# Fitting a nanobody to the surface of HypA

A site made of β-strands, with helix and loop residues alongside, poses a twofold chemical problem. A binder must cover nonpolar side chains closely enough to displace water, while compensating any polar or charged groups that it buries. Here the site belongs to the hydrogenase nickel incorporation protein HypA from the Terrabacteria group, and the binder is a nanobody. All structures and outcomes described are computed predictions, and none has been measured.

Target sequence: MHEAGLARDLISKAEDLAIADGARRVTAVTVRIGALANVTGEHLREHFAEEAKGTLAEGAVVEVVQGPDGEGALSDPYSMDLLLVGIEVEEGG

Starting binder: QVQLVESGGGLVQAGGSLRLSCAASGSIVRFRWIGWYRQAPGKQRELVAAIEPDGSTDYADSVKGRFTLSRDNAKNTVYLQMNSLKPEDTAVYYCNVLSVTEYWGQGTQVTVSS

The two are predicted to dock like this:
């Protein structure tokens, strides 16, 4: 439930970026998972794959990067967040 | 791997302005979260400003209203316009992709004299 909503938000942002660029579809997304976000990359990938069906991001590869932990998490304003930090697209014809 | 090079630092009097540049080799600055960080001697590196792929910007409270991020996709470059500089802004400034935690360039020194 929580992860499905997060996946939908990521997909919506990725679609908006792709549409604004004139791209045909989203082929990959890069998601930064904050150390305190309590979400695993495996669960995120599962929900993303399901929620992406029928969207411009259908079939996109989900790349997961972990945010800083330990002392680094104290300085990370996004330690509790999932951030869409990059996308790759297929250019429009 | 994206390589980012910082430039534009220097010595400036309080109240002055500088514009820092973060130039990427490779093509993809428009689709990446880019952050500017700073580190003063004896302090931890802190995030100062970030620009999202959609152009939205976020700033630390200590610089809001004085610093402005912008992006030039044609030049694959992110700029940090720093106005109304204060001595406490003195630091080495770094840019980085938010998804990378271990690589840091040499940075660019900003020194603000009173």

Numbering runs sequentially along each chain and follows no antibody scheme. Target residues are always marked as such; all others belong to the binder.

## 1. F31S

Consider F31S, in CDR1. F31 rests against target D21, I87 and V89, and its main chain hydrogen-bonds to that of target I87. Relative to the starting design, predicted affinity is lowered.

The variant has no reliably modelled position on the target. Serine could make the same main-chain bond, so the loss probably reflects the missing ring and the nonpolar surface it covers. F31 stays.

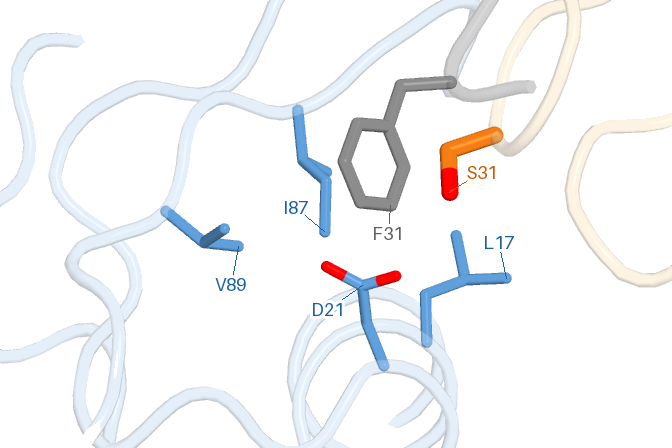
F31S near target L17, D21, I87 and V89, with the old side chain gray, the new one orange and target residues blue. Throughout, dashed lines are the polar contacts of just the one model drawn; the text counts only contacts that most of the models share.

## 2. P53K

P53, in CDR2, lies against target L17. Introducing P53K sharply lowers predicted affinity.

No dependable arrangement of the complex emerges. Proline is compact and restricts its backbone, and a flexible, charged lysine may sacrifice both the fit and the shape of the loop. The change is dropped.

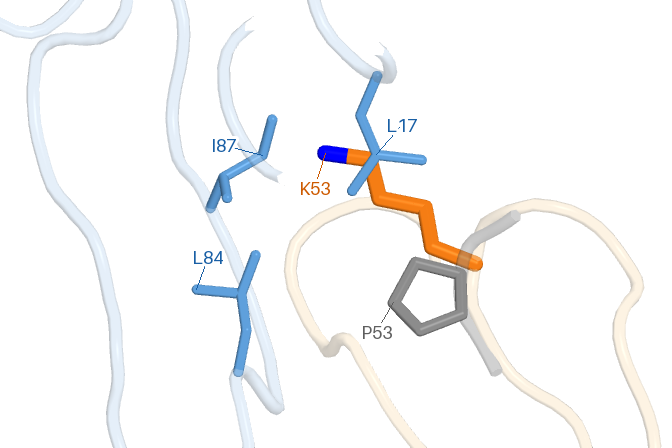
P53K near target L17, L84 and I87, with the variant laid onto the earlier design's pose.

## 3. V100P

V100, in CDR3, has no consistent contact with the target. Predicted affinity after V100P stands above that of the starting design.

P100 lies against target E63, and binder R32 gains a hydrogen bond to target T30. Meanwhile P53 leaves target L17, and L98 leaves target Y78. Proline may stiffen CDR3 in a shape that seats the binder a little differently. This becomes the best design so far.

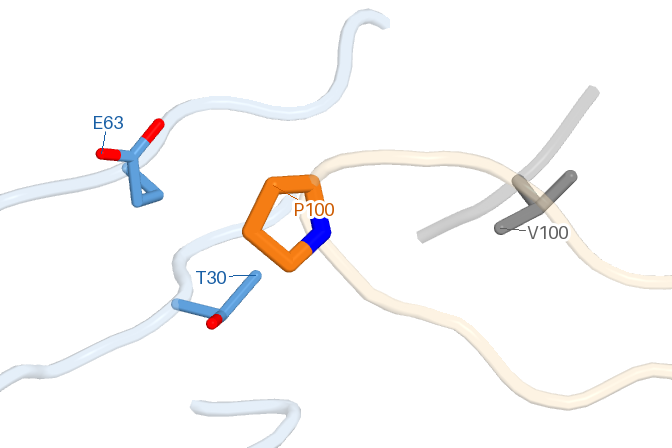
V100P near target T30 and E63, with the old binder laid onto the new pose.

## 4. P53A

Consider P53A, at a CDR2 proline that now touches target V85. Relative to the best design so far, predicted affinity is greatly lowered.

The binder can no longer be placed with confidence. Since small, neutral alanine fails as lysine does, bulk and charge are unlikely to be the whole explanation. The loop probably depends on the proline ring itself, which is retained.

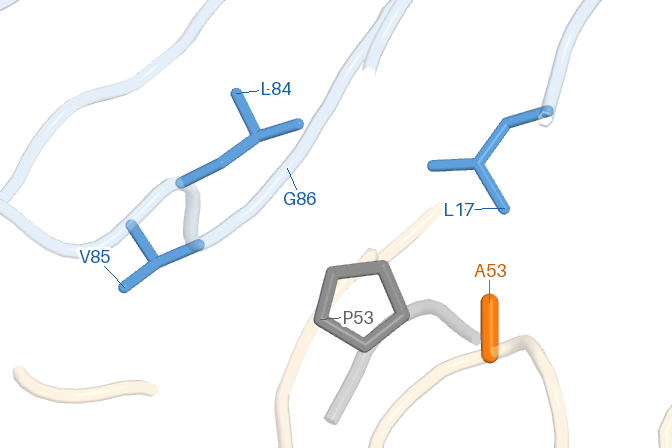
P53A near target L17, L84, V85 and G86, with the variant laid onto the earlier design's pose.

## 5. R32P

Binder R32, in CDR1, hydrogen-bonds to target T30, lies against target G86 and forms a salt bridge with target E88. Introducing R32P greatly lowers predicted affinity.

The modelled complex is too uncertain to assign contacts. Proline lacks an amide hydrogen and constrains the chain, so it may distort the stretch of CDR1 that pairs with the target's backbone. The change is not kept.

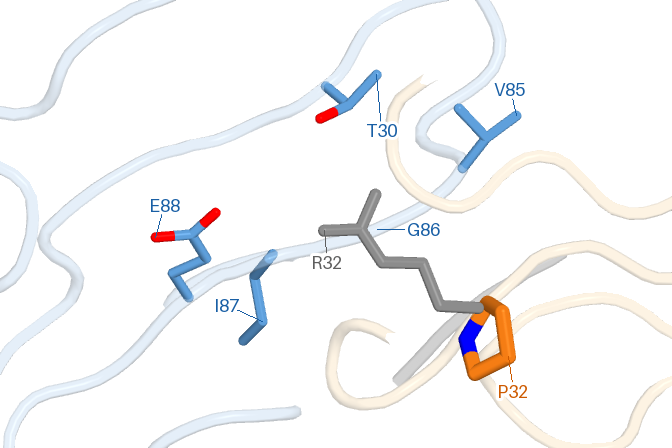
Binder R32P near target T30, V85, G86, I87 and E88.

## 6. E52F

E52, in CDR2, makes no lasting contact with the target. Computed affinity after E52F stands above that of the best design so far.

F52 settles against target Y78 and L83. The likely benefit is that a carboxylate, which is costly to remove from water, gives way to a ring suited to aromatic and aliphatic neighbours. E52F is carried forward with V100P.

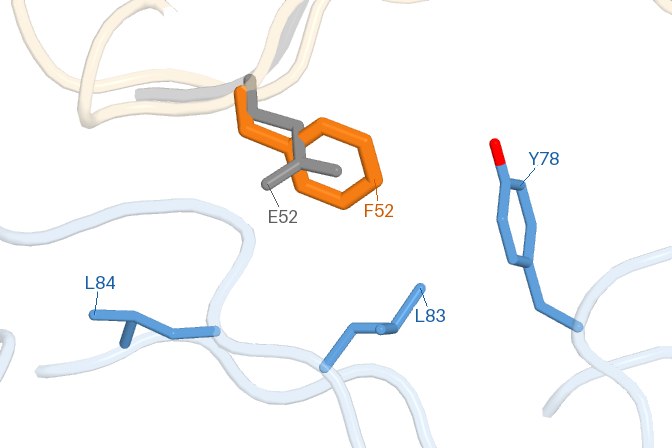
E52F near target Y78, L83 and L84.

## 7. A50R

Consider A50R, at a CDR2 alanine that only grazes target Y78. Relative to the best design so far, predicted affinity is much lower.

No convincing binding geometry is found. A long, charged arginine probably crowds the space where target Y78 meets L47, F52 and D58 of the binder. A50 stays.

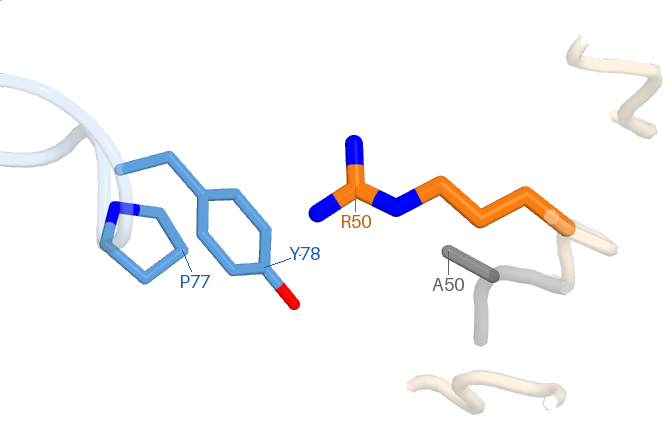
A50R near target P77 and Y78.

## 8. D58N

D58, in CDR2, hydrogen-bonds to target Y78. Introducing D58N lowers predicted affinity.

N58 still makes that bond, so the contacts alone do not explain the result. One possibility is that a charged carboxylate accepts a stronger hydrogen bond from the tyrosine hydroxyl than a neutral amide does. D58 is retained.

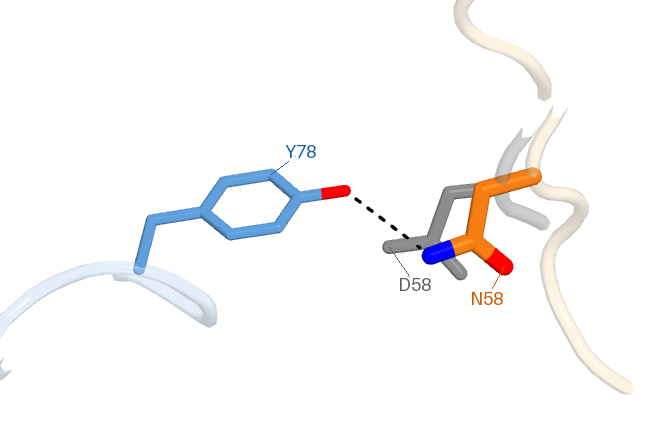
D58N beside target Y78.

## 9. R32S

Binder R32 still links CDR1 to target T30, G86 and E88. Predicted affinity after R32S stands about level with that of the best design so far.

S32 only brushes target V85 and G86. In CDR3, L98 gains contact with target V65 and S99 meets and hydrogen-bonds to target T30, while P100 leaves target E63. These shifts may offset the lost salt bridge. Arginine's dispensability also suggests that R32P fails through its backbone. With no clear gain, R32S is not carried forward.

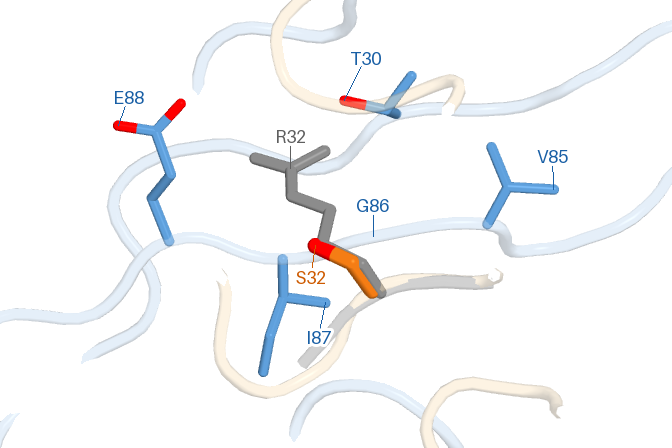
Binder R32S near target T30, V85, G86, I87 and E88.

## 10. F31S+F52Y+P53F

Consider F31S+F52Y+P53F, spanning CDR1 and CDR2. F31 touches target L17, D21, I87 and V89; F52 touches target Y78 and L83; and P53 touches target L84 and V85. Relative to the best design so far, predicted affinity is greatly lowered.

The variant has no trustworthy placement. F31S is unfavorable alone, as are the other replacements of P53, so both positions are plausible causes. The effect of F52Y cannot be separated, and all three changes are dropped.

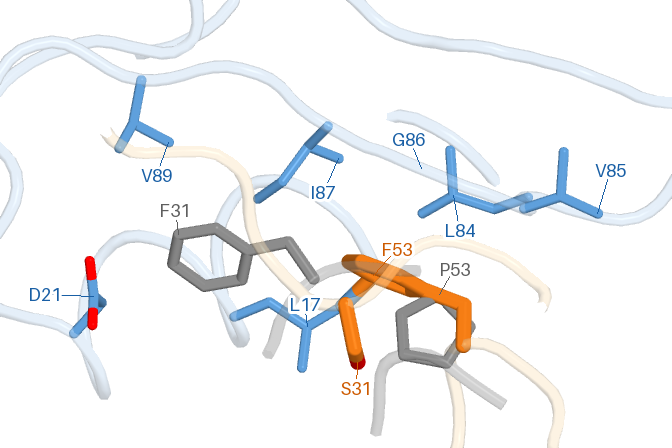
F31S and P53F near target L17, D21, L84, V85, I87 and V89.

## 11. D58L

D58 supplies its CDR2 hydrogen bond to target Y78. Introducing D58L lowers the affinity expected for the target.

L58 touches the tyrosine, but its side chain cannot hydrogen-bond, and binder R32 loses its packing against target G86. Together with D58N, this suggests that neither a neutral amide nor nonpolar contact replaces a charged acceptor here. D58 stays.

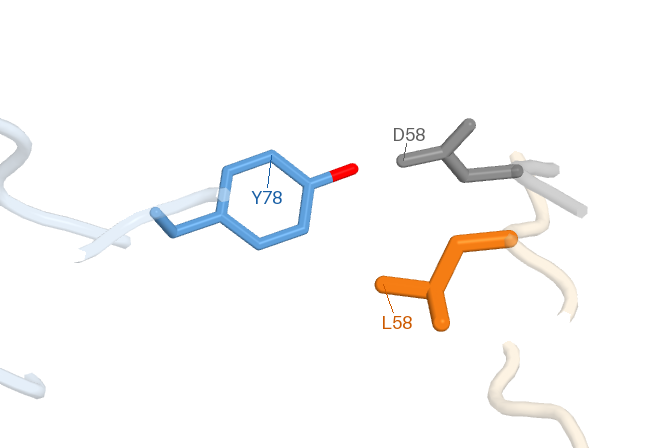
D58L beside target Y78.

## 12. L98W

L98, in CDR3, rests on target V85. Modelled affinity after L98W stands above that of the best design so far.

W98 spans target R32, Y78 and V85. Elsewhere P53 regains target L17 and P100 meets target V65, while binder R32 loses its hydrogen bond to target T30. The broad indole probably covers surface that leucine cannot, and its electron-rich face suits a neighbouring arginine. L98W is carried forward.

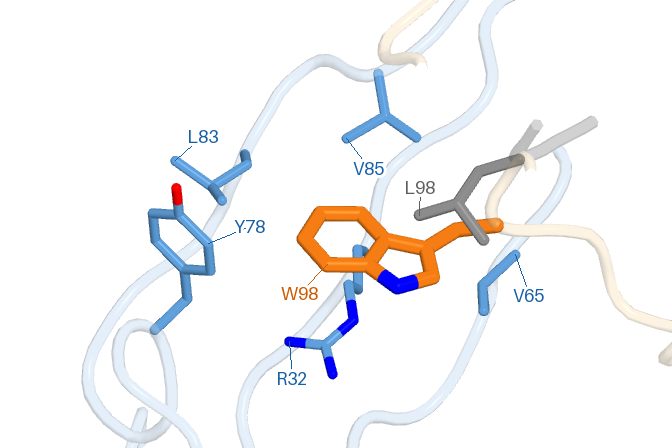
L98W near target R32, V65, Y78, L83 and V85.

## 13. W98F

Consider W98F, which shrinks the CDR3 ring lying against target R32, Y78 and V85. Relative to the best design so far, predicted affinity is lowered.

F98 touches target R32, V65 and V85 but misses target Y78. The contacts just gained by P53 and P100 disappear, and binder R32 again bonds to target T30. Aromatic character alone seems insufficient without the reach of tryptophan, so W98 stays.

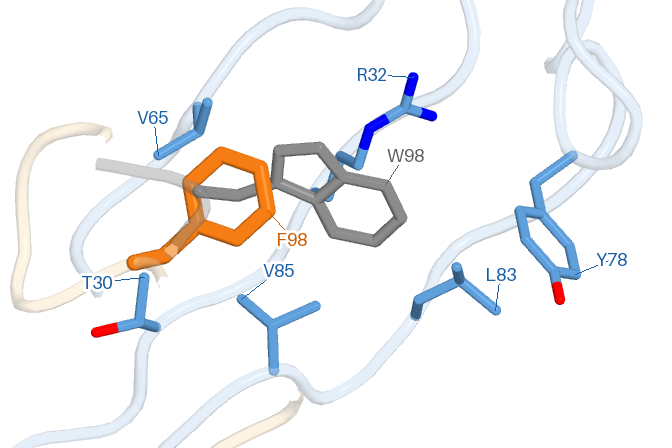
W98F near target T30, R32, V65, Y78, L83 and V85.

## 14. D54N

D54, in CDR2, makes only glancing contact with target L17. Introducing D54N leaves predicted affinity about the same.

N54 touches that leucine just as lightly. The substitution that is costly at position 58 is tolerated here, probably because this carboxylate has no polar partner on the target. The design keeps D54.

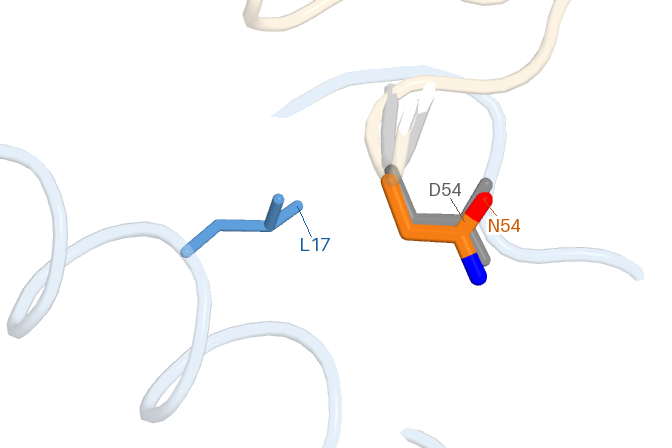
D54N beside target L17.

## 15. V29T+R32Y+T101G

V29 in CDR1 and T101 in CDR3 have no regular target contacts, and binder R32 now only skims target T30, E63, V85 and G86. Predicted affinity after V29T+R32Y+T101G stands above that of the best design so far.

The new residues make light contacts: T29 with target G86, I87 and E88, Y32 with target V85 and G86, and G101 with target V65. R30 gains a main-chain hydrogen bond with target I87, plus packing and a backbone hydrogen bond with target E88. In exchange, F31 leaves target V89, P53 leaves target L17 and P100 leaves target V65. Closer pairing of CDR1 with the target strand may explain the gain, though no single change can be credited. All three are carried forward.

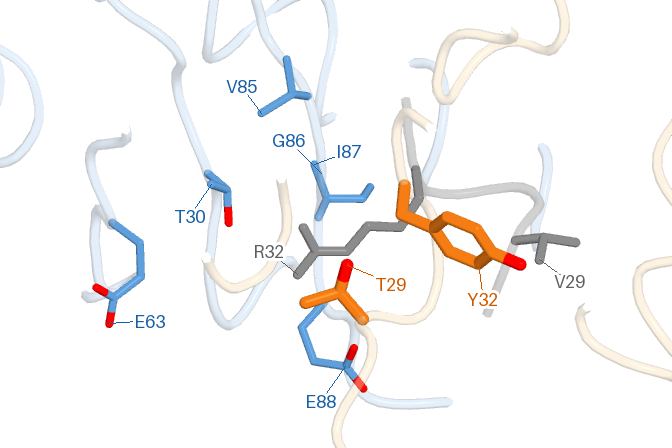
Binder R32Y and V29T near target T30, E63, V85, G86, I87 and E88.

## 16. W98L

Consider W98L, which restores the original CDR3 leucine where tryptophan bridges target R32, Y78 and V85. Relative to the best design so far, predicted affinity is greatly lowered.

L98 retains only target V85, and a new contact between T29 and target E88 does not make up the difference. As with phenylalanine, the likely cause is a side chain too small to span the patch. W98 is retained.

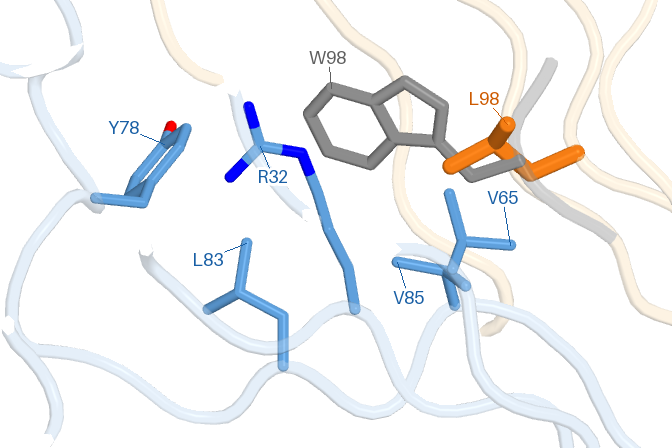
W98L near target R32, V65, Y78, L83 and V85.

## The resulting design

The best design overall is variant 15, which carries V29T+R32Y+E52F+L98W+V100P+T101G. Its predicted affinity is far above that of the starting binder, and its interface is modelled with confidence.

Final binder: QVQLVESGGGLVQAGGSLRLSCAASGSITRFYWIGWYRQAPGKQRELVAAIFPDGSTDYADSVKGRFTLSRDNAKNTVYLQMNSLKPEDTAVYYCNVWSPGEYWGQGTQVTVSS

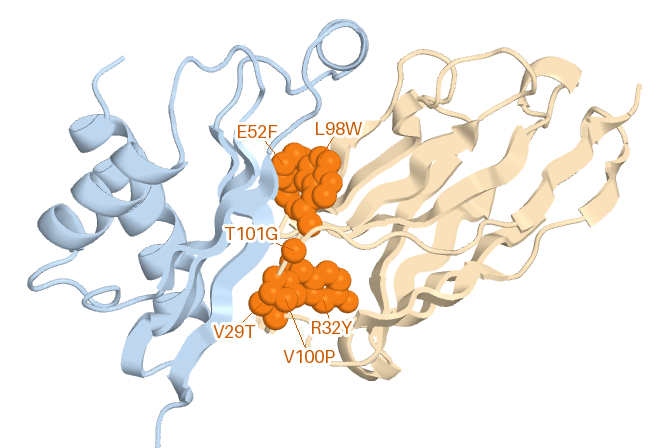
The whole final complex, with the target pale blue, the binder pale orange and the side chains that differ from the start as orange spheres.

## What this target wants from a binder

The predictions favor a binder that pairs its backbone with the target strand from V85 to E88. R30, F31 and W33 provide these hydrogen bonds, while R30 also forms a salt bridge with target D21 and the F31 ring covers target D21 and I87. Proline is favored at position 53, against target V85, and over valine at position 100, probably for loop shape in both cases.

They also favor surrounding target Y78. L47 lies against it from the framework, phenylalanine at 52 joins it to target L83, and aspartate at 58 offers a charged hydrogen-bond acceptor. Tryptophan at 98 links it to target R32 and V85, with the adjacent S99 bonding to target T30.

Binder position 54 tolerates asparagine, and position 32 tolerates serine or, alongside V29T+T101G, tyrosine. The predictions argue against proline at 32, serine at 31, arginine at 50, replacing P53, removing the charge at 58 and shrinking the side chain at 98.